The starting design is a 70-residue minibinder that lies against dihydrodipicolinate synthase from leotiomyceta, meeting the N-terminal part of the target sequence with its first helix and second strand.

Target sequence: MYYNIPSASGVTLEPEAIASLADVGVRYMKDTSGNGPALTEMLFHRTDRVTTFNGWDTLTFYGLAAGAKGSVWGASNIIPELSMELWDAMASNDLVKGRQLWAKIWPVCKFLESHNYAAAVKTGMGLRGWYTGGNRKPFKLLGETDKEKLRTILKDAGVQVA

Starting binder sequence: SARRYKLRNATELELVKRAIKAFQALMGRDIGPDERVLVRLEGDDLHASAWRIDSDGGRPLAAVIIERTH

Predicted structure:
């Protein structure tokens, strides 16, 4: 699977160029660019070459509506029940339910994206009462102010908070 | 261990393709469906690395460096 993460990699390829990686045996790509128009081209115009997954959390609703294959995304670590409900609603073409779910899910995705992503996910797992992993390396959680913002966002999404 | 290659006047796409092919040659096989490949730019050089999808980002299976010469 080719990982497209221009902000981290410093490599930017247009959709036509990404699709041409099929010439060297690439069958799958994960798009973490946040570029909705490019994701759309990959999903609608390049499917004969490469299968595309969405890796940009705040594009999840649009990616599912456009036929993107499901992917593991960071918000699913702290709201797995809502992530599954959204996937099921969009897979069954229930856009009314899908929009209602996305209104609850999007603020969680936006918060994770706007902070240290790993720290935000671990803090959210703690807020859910899911204390299951030790840190193998030094690991930071969010500060108390940001933790309380995340608590409010999770409560407003309608999930159980410890 | 890393393996280094030099390419003259190559486009970024050509460098990415060469990095992927060089990685497959080094491994003696095609990239598996459970492998993630990241190509990143460091200065003028492209670094291609691969991991198993389920790995926690530890040591890569292999690494390839493509030097861009002008």
């Amino acid at each position: 699977m080719y990982y497209n993460i221009p902000s981290a990699s410093g490599v930017t390829l247009e959709p036509e160029a990404i699709a041409s990686l099929a010439d060297v045996g690439v069958r799958y790509m994960k798009d973490t660019s946040g570029n909705g128009p490019a994701l759309t081209e990959m999903l609608f115009h390049r499917t004969d070459r490469v299968t595309t997954f969405n890796g940009w959390d705040t594009l999840t609703f649009y990616g599912l509506a456009a036929g993107a294959k499901g992917s593991v995304w960071g918000a699913s670590n702290i709201i797995p029940e809502l992530s599954m409900e959204l996937w099921d609603a969009m897979a069954s073409n229930d856009l009314v339910k899908g929009r209602q779910l996305w209104a609850k899910i999007w603020p969680v995705c936006k918060f994770l994206e706007s902070h240290n992503y790993a720290a935000a996910v671990k803090t959210g797992m703690g807020l859910r009462g899911w204390y299951t992993g030790g840190n193998r390396k030094p690991f930071k959680l969010l500060g108390e102010t940001d933790k309380e913002k995340l608590r409010t966002i999770l409560k407003d999404a309608g999930v159980q908070v410890a | 261990s890393a393996r280094r290659y030099k390419l003259r006047n190559a486009t970024e796409l050509e460098l990415v393709k060469r990095a992927i092919k060089a990685f497959q040659a080094l491994m003696g096989r095609d990239i598996g469906p459970d492998e993630r490949v990241l190509v990143r730019l460091e200065g003028d050089d492209l670094h291609a690395s691969a991991w198993r999808i389920d790995s926690d980002g530890g040591r890569p299976l292999a690494a390839v460096i493509i030097e861009r010469t002008h």

On the binder's helix, Leu13, Val16 and Ile20 cover a hydrophobic patch formed by target Tyr2, Leu13, Ala17, Leu21, Val24 and Val26. Binder Lys17 reaches target Ser20 and Asp23, and binder Lys21 rests on target Val24. Along the strand, binder Glu35, Val37 and Leu41 make backbone hydrogen bonds with a target segment running from Met1 through Tyr3 to Ser9.

All structures and binding outcomes described here are predicted, not measured. Each variant is made from, and compared with, the best design so far, called the reference.

## A63S in the fourth strand

On this prediction, A63S would make binding stronger. Neither alanine nor serine keeps a steady contact with the target, so the interface does not explain why the added hydroxyl helps. The variant becomes the reference.

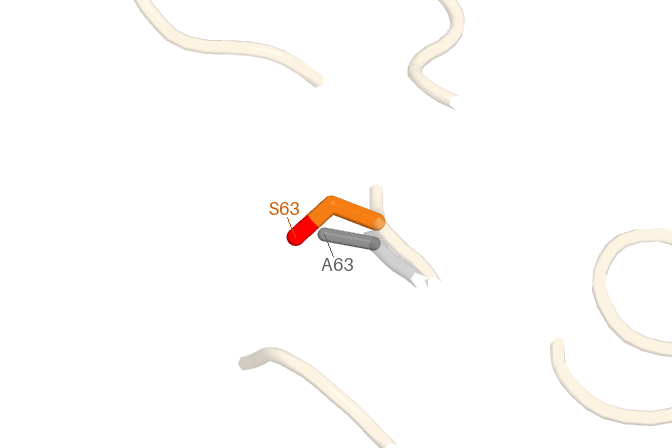
A63S, with the old side chain gray and the new one orange; target residues, blue in close-ups, are too distant to be drawn here. The close-ups each come from a single predicted structure, whose polar contacts are dashed; the text counts only contacts that most of the models share.

## W51Y in the third strand

Variant W51Y shows a predicted loss in affinity. Neither ring is in lasting contact with the target. The larger tryptophan may support the binder's own fold, although the contacts cannot establish this. Trp51 stays.

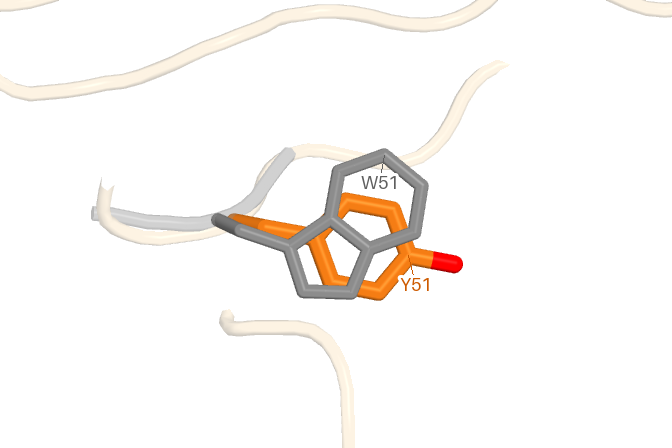
W51Y, with no target residue near enough to be drawn.

## R36E in the second strand

R36E presumably leaves the binder on par with the reference. Arginine lies against target Tyr3, whereas glutamate forms a salt bridge with target Lys30, and binder Leu38 takes up contact with the tyrosine. These changes may offset one another, and the mutation is not kept.

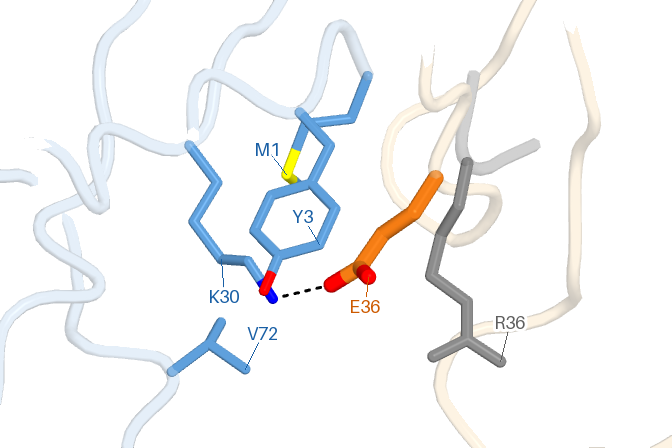
R36E with target Met1, Tyr3, Lys30 and Val72.

## I20R in the first helix

On this prediction, I20R would make binding far weaker. Isoleucine sits among target Leu21, Val24 and Val26, and with arginine the binder can no longer be placed reliably. Burying a long, charged side chain among these nonpolar groups is probably too costly. Ile20 is retained.

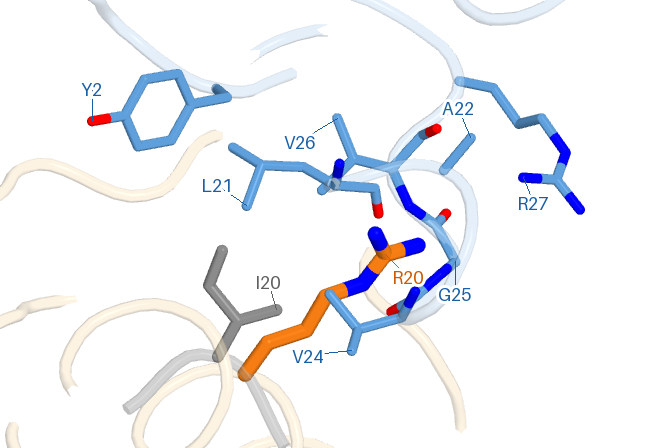
I20R laid onto the earlier design's pose, with target residues including Leu21, Val24 and Val26.

## K17Y in the first helix

Variant K17Y shows a large computed loss in affinity and is set aside. Lysine runs across target Ser20, Leu21 and Val24, hydrogen bonding to the serine and forming a salt bridge with target Asp23. The variant has no dependable binding mode, plausibly because tyrosine lacks the positive charge and flexible reach that this arrangement uses.

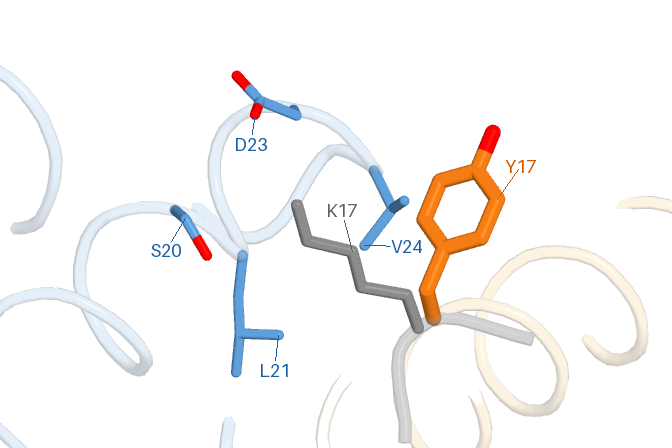
K17Y laid onto the earlier design's pose, with target Ser20, Leu21, Asp23 and Val24.

## L13I in the first helix

In terms of binding, L13I is expected to match the reference. There, leucine contacts target Ala17; isoleucine also reaches target Leu13 and Leu21, but binder Val16 and Lys17 lose their hold on that Leu21. The isomer seems to redistribute hydrophobic packing without improving it, and leucine stays.

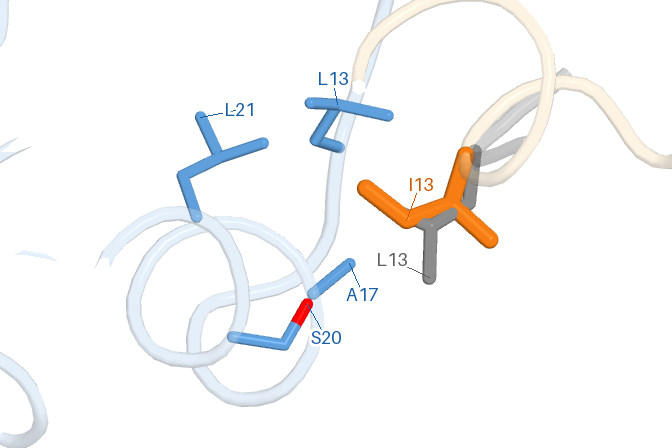
L13I with target Leu13, Ala17, Ser20 and Leu21.

## K17M in the first helix

As modelled, K17M would weaken binding greatly, and no well-defined complex emerges. Methionine resembles lysine's flexible nonpolar stem but lacks the ammonium group for target Ser20 and Asp23. Together with K17Y, this suggests that hydrophobic contact cannot replace those polar interactions. The binder keeps Lys17.

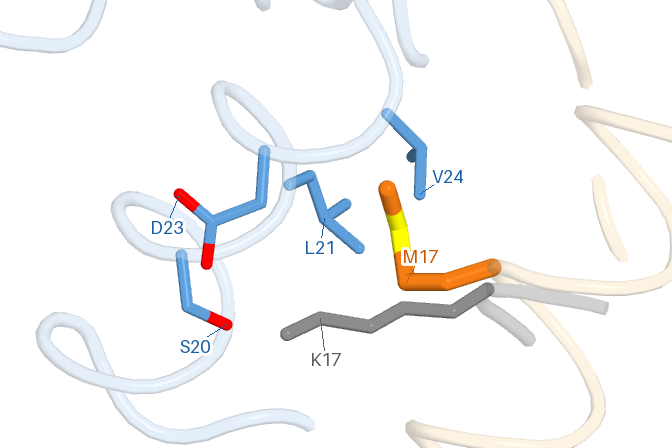
K17M superimposed on the earlier design's pose, with target Ser20, Leu21, Asp23 and Val24.

## L13E in the first helix

Variant L13E brings a large predicted loss in affinity and is discarded. Leucine rests on target Ala17, whereas glutamate leaves the binder's placement uncertain. A carboxylate would probably have to shed water on this nonpolar surface without finding a compensating partner.

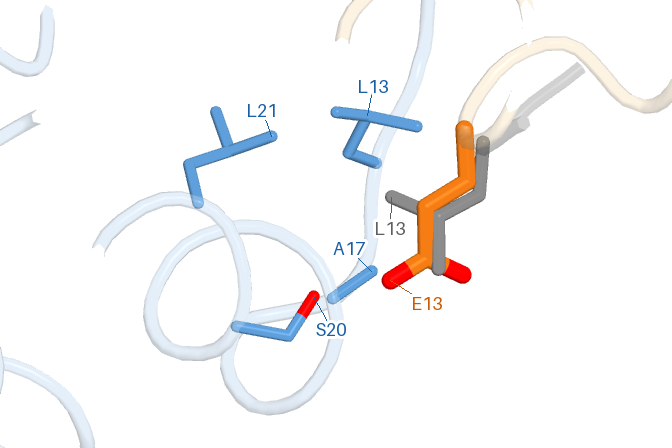
L13E laid onto the earlier design's pose, with target Leu13, Ala17, Ser20 and Leu21.

## L13H in the first helix

L13H presumably makes the binder far inferior to the reference. Leucine's contact with target Ala17 again gives way to an unreliable complex. Histidine is mostly neutral, but polar and flat, so the substitutions at this position together suggest a need for an aliphatic side chain. Leucine remains.

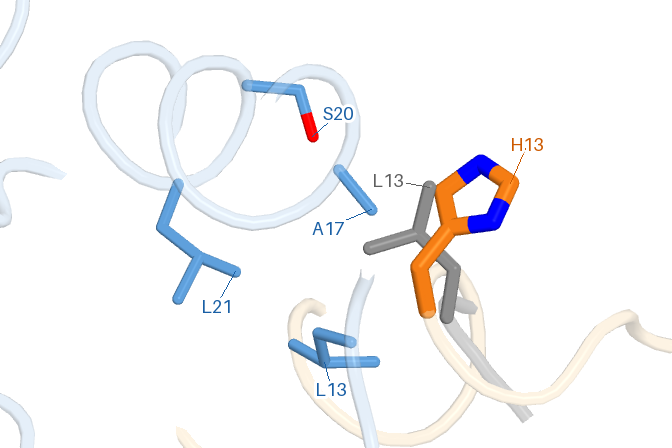
L13H with target Leu13, Ala17, Ser20 and Leu21.

## Q24V in the first helix

On this prediction, Q24V would make binding about the same. Glutamine hydrogen bonds to the backbone of target Val24, a residue that the new valine only grazes, while binder Ile20 gains contact with target Tyr2. The hydrogen bond appears either dispensable or compensated, and the mutation is not adopted.

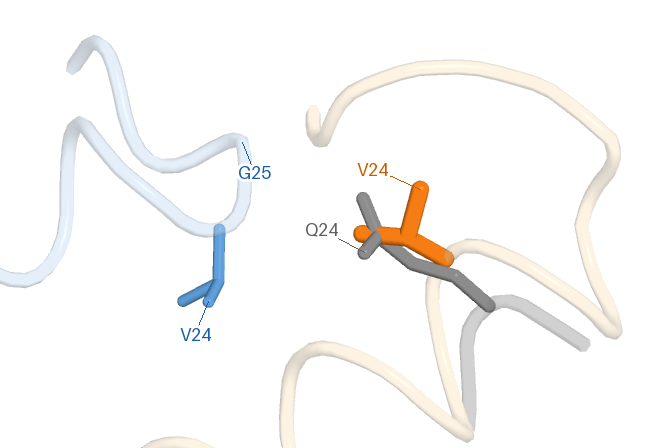
Q24V with target Val24 and Gly25.

## K21W in the first helix

Variant K21W shows a large predicted gain in affinity. Both side chains lie on target Val24, but the broad indole may cover it more effectively. Elsewhere, binder Glu12 gains a hydrogen bond to the backbone of target Thr12, and binder Val16 and Val37 gain contact with target Tyr2, suggesting better seating overall. This variant, carrying A63S/K21W, becomes the reference.

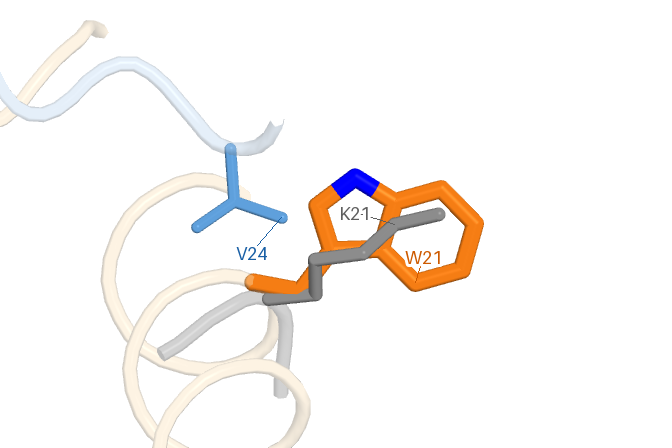
K21W with target Val24.

## L38E in the second strand

L38E presumably leaves binding level with the reference. Glutamate lies against target Tyr3 as leucine does, perhaps using its methylene groups while the charge stays in water. The mutation is not carried forward.

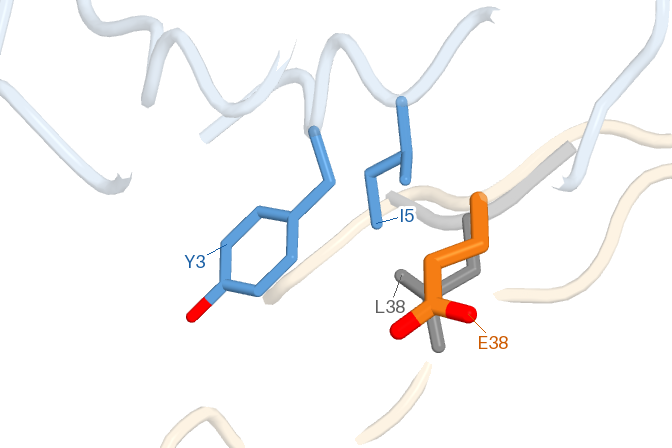
L38E with target Tyr3 and Ile5.

## E35V in the second strand

As modelled, E35V would make little difference to binding. The backbone hydrogen bond with target Met1 persists, and binder Ile53 gains contact with target Tyr3. A position that binds through its main chain probably depends little on its side chain. Glu35 stays.

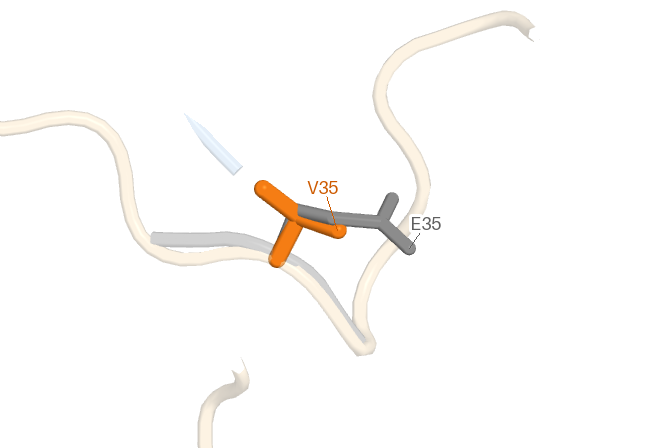
E35V, with no target residue close enough to be shown.

## I31Y in a loop

Variant I31Y shows a large computed loss in affinity and is dropped. Isoleucine only brushes target Met1 and Gly25, while tyrosine rests against Met1 and hydrogen bonds to its backbone. However, binder Gly32 loses its own backbone hydrogen bond with that methionine. The bulkier ring may displace the loop, costing more than its new contacts return.

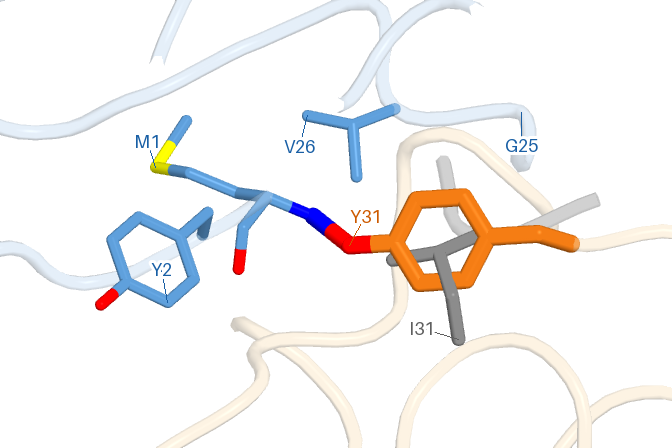
I31Y with target Met1, Tyr2, Gly25 and Val26.

## V16F in the first helix

V16F is expected to make the binder far inferior to the reference. Valine fits against target Tyr2 and Leu21, whereas phenylalanine yields no trustworthy arrangement of the two chains. Both residues are hydrophobic, so the likely difficulty is a lack of room for the ring. Val16 is retained.

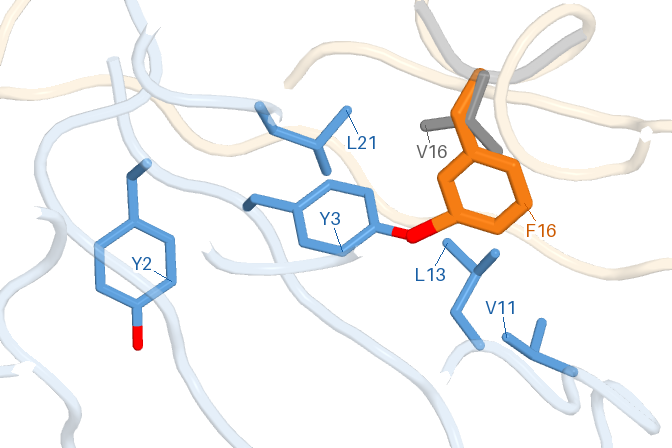
V16F with target Tyr2, Tyr3, Val11, Leu13 and Leu21.

## P33V in a loop

On this prediction, P33V would make binding weaker. Both residues contact target Tyr28, so the contacts do not account for the difference. Proline's constrained backbone may help hold the loop in shape, and the reference keeps it.

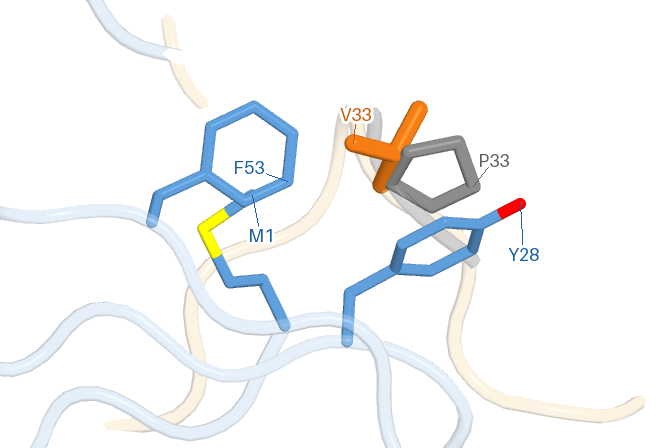
P33V with target Met1, Tyr28 and Phe53.

## The resulting design and the target's preferences

The best design overall is A63S/K21W. It has a confidently modelled interface and is predicted to bind far better than the starting design.

Final binder sequence: SARRYKLRNATELELVKRAIWAFQALMGRDIGPDERVLVRLEGDDLHASAWRIDSDGGRPLASVIIERTH

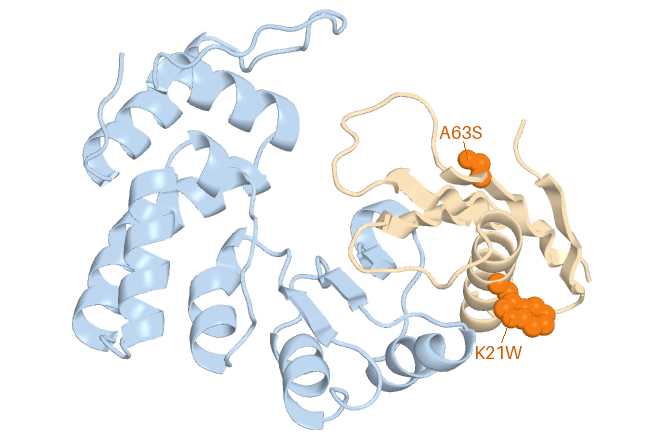
The whole final complex, with the target pale blue, the binder pale orange and the side chains that differ from the start as orange spheres.

The predictions favor a binder helix that fits the target's hydrophobic patch closely: leucine or isoleucine at position 13, a small valine at 16 and a nonpolar isoleucine at 20. They favor lysine at binder position 17, where it can reach target Ser20 and Asp23, and tryptophan at 21, over target Val24. Away from the interface they prefer binder Ser63 and Trp51, for reasons the contacts do not reveal.

The other part of the interface is backbone pairing, made by binder Gly32, Glu35, Val37 and Leu41. Binder positions 35, 36 and 38 tolerate the substitutions tried, as does 24 on the helix, while the loop fares better with Ile31 and Pro33. On these predictions, a binder should avoid polar or charged residues at 13 and 20, an aromatic ring at 16, loss of the positive charge at 17, and new loop contacts that come at the expense of backbone pairing with target Met1.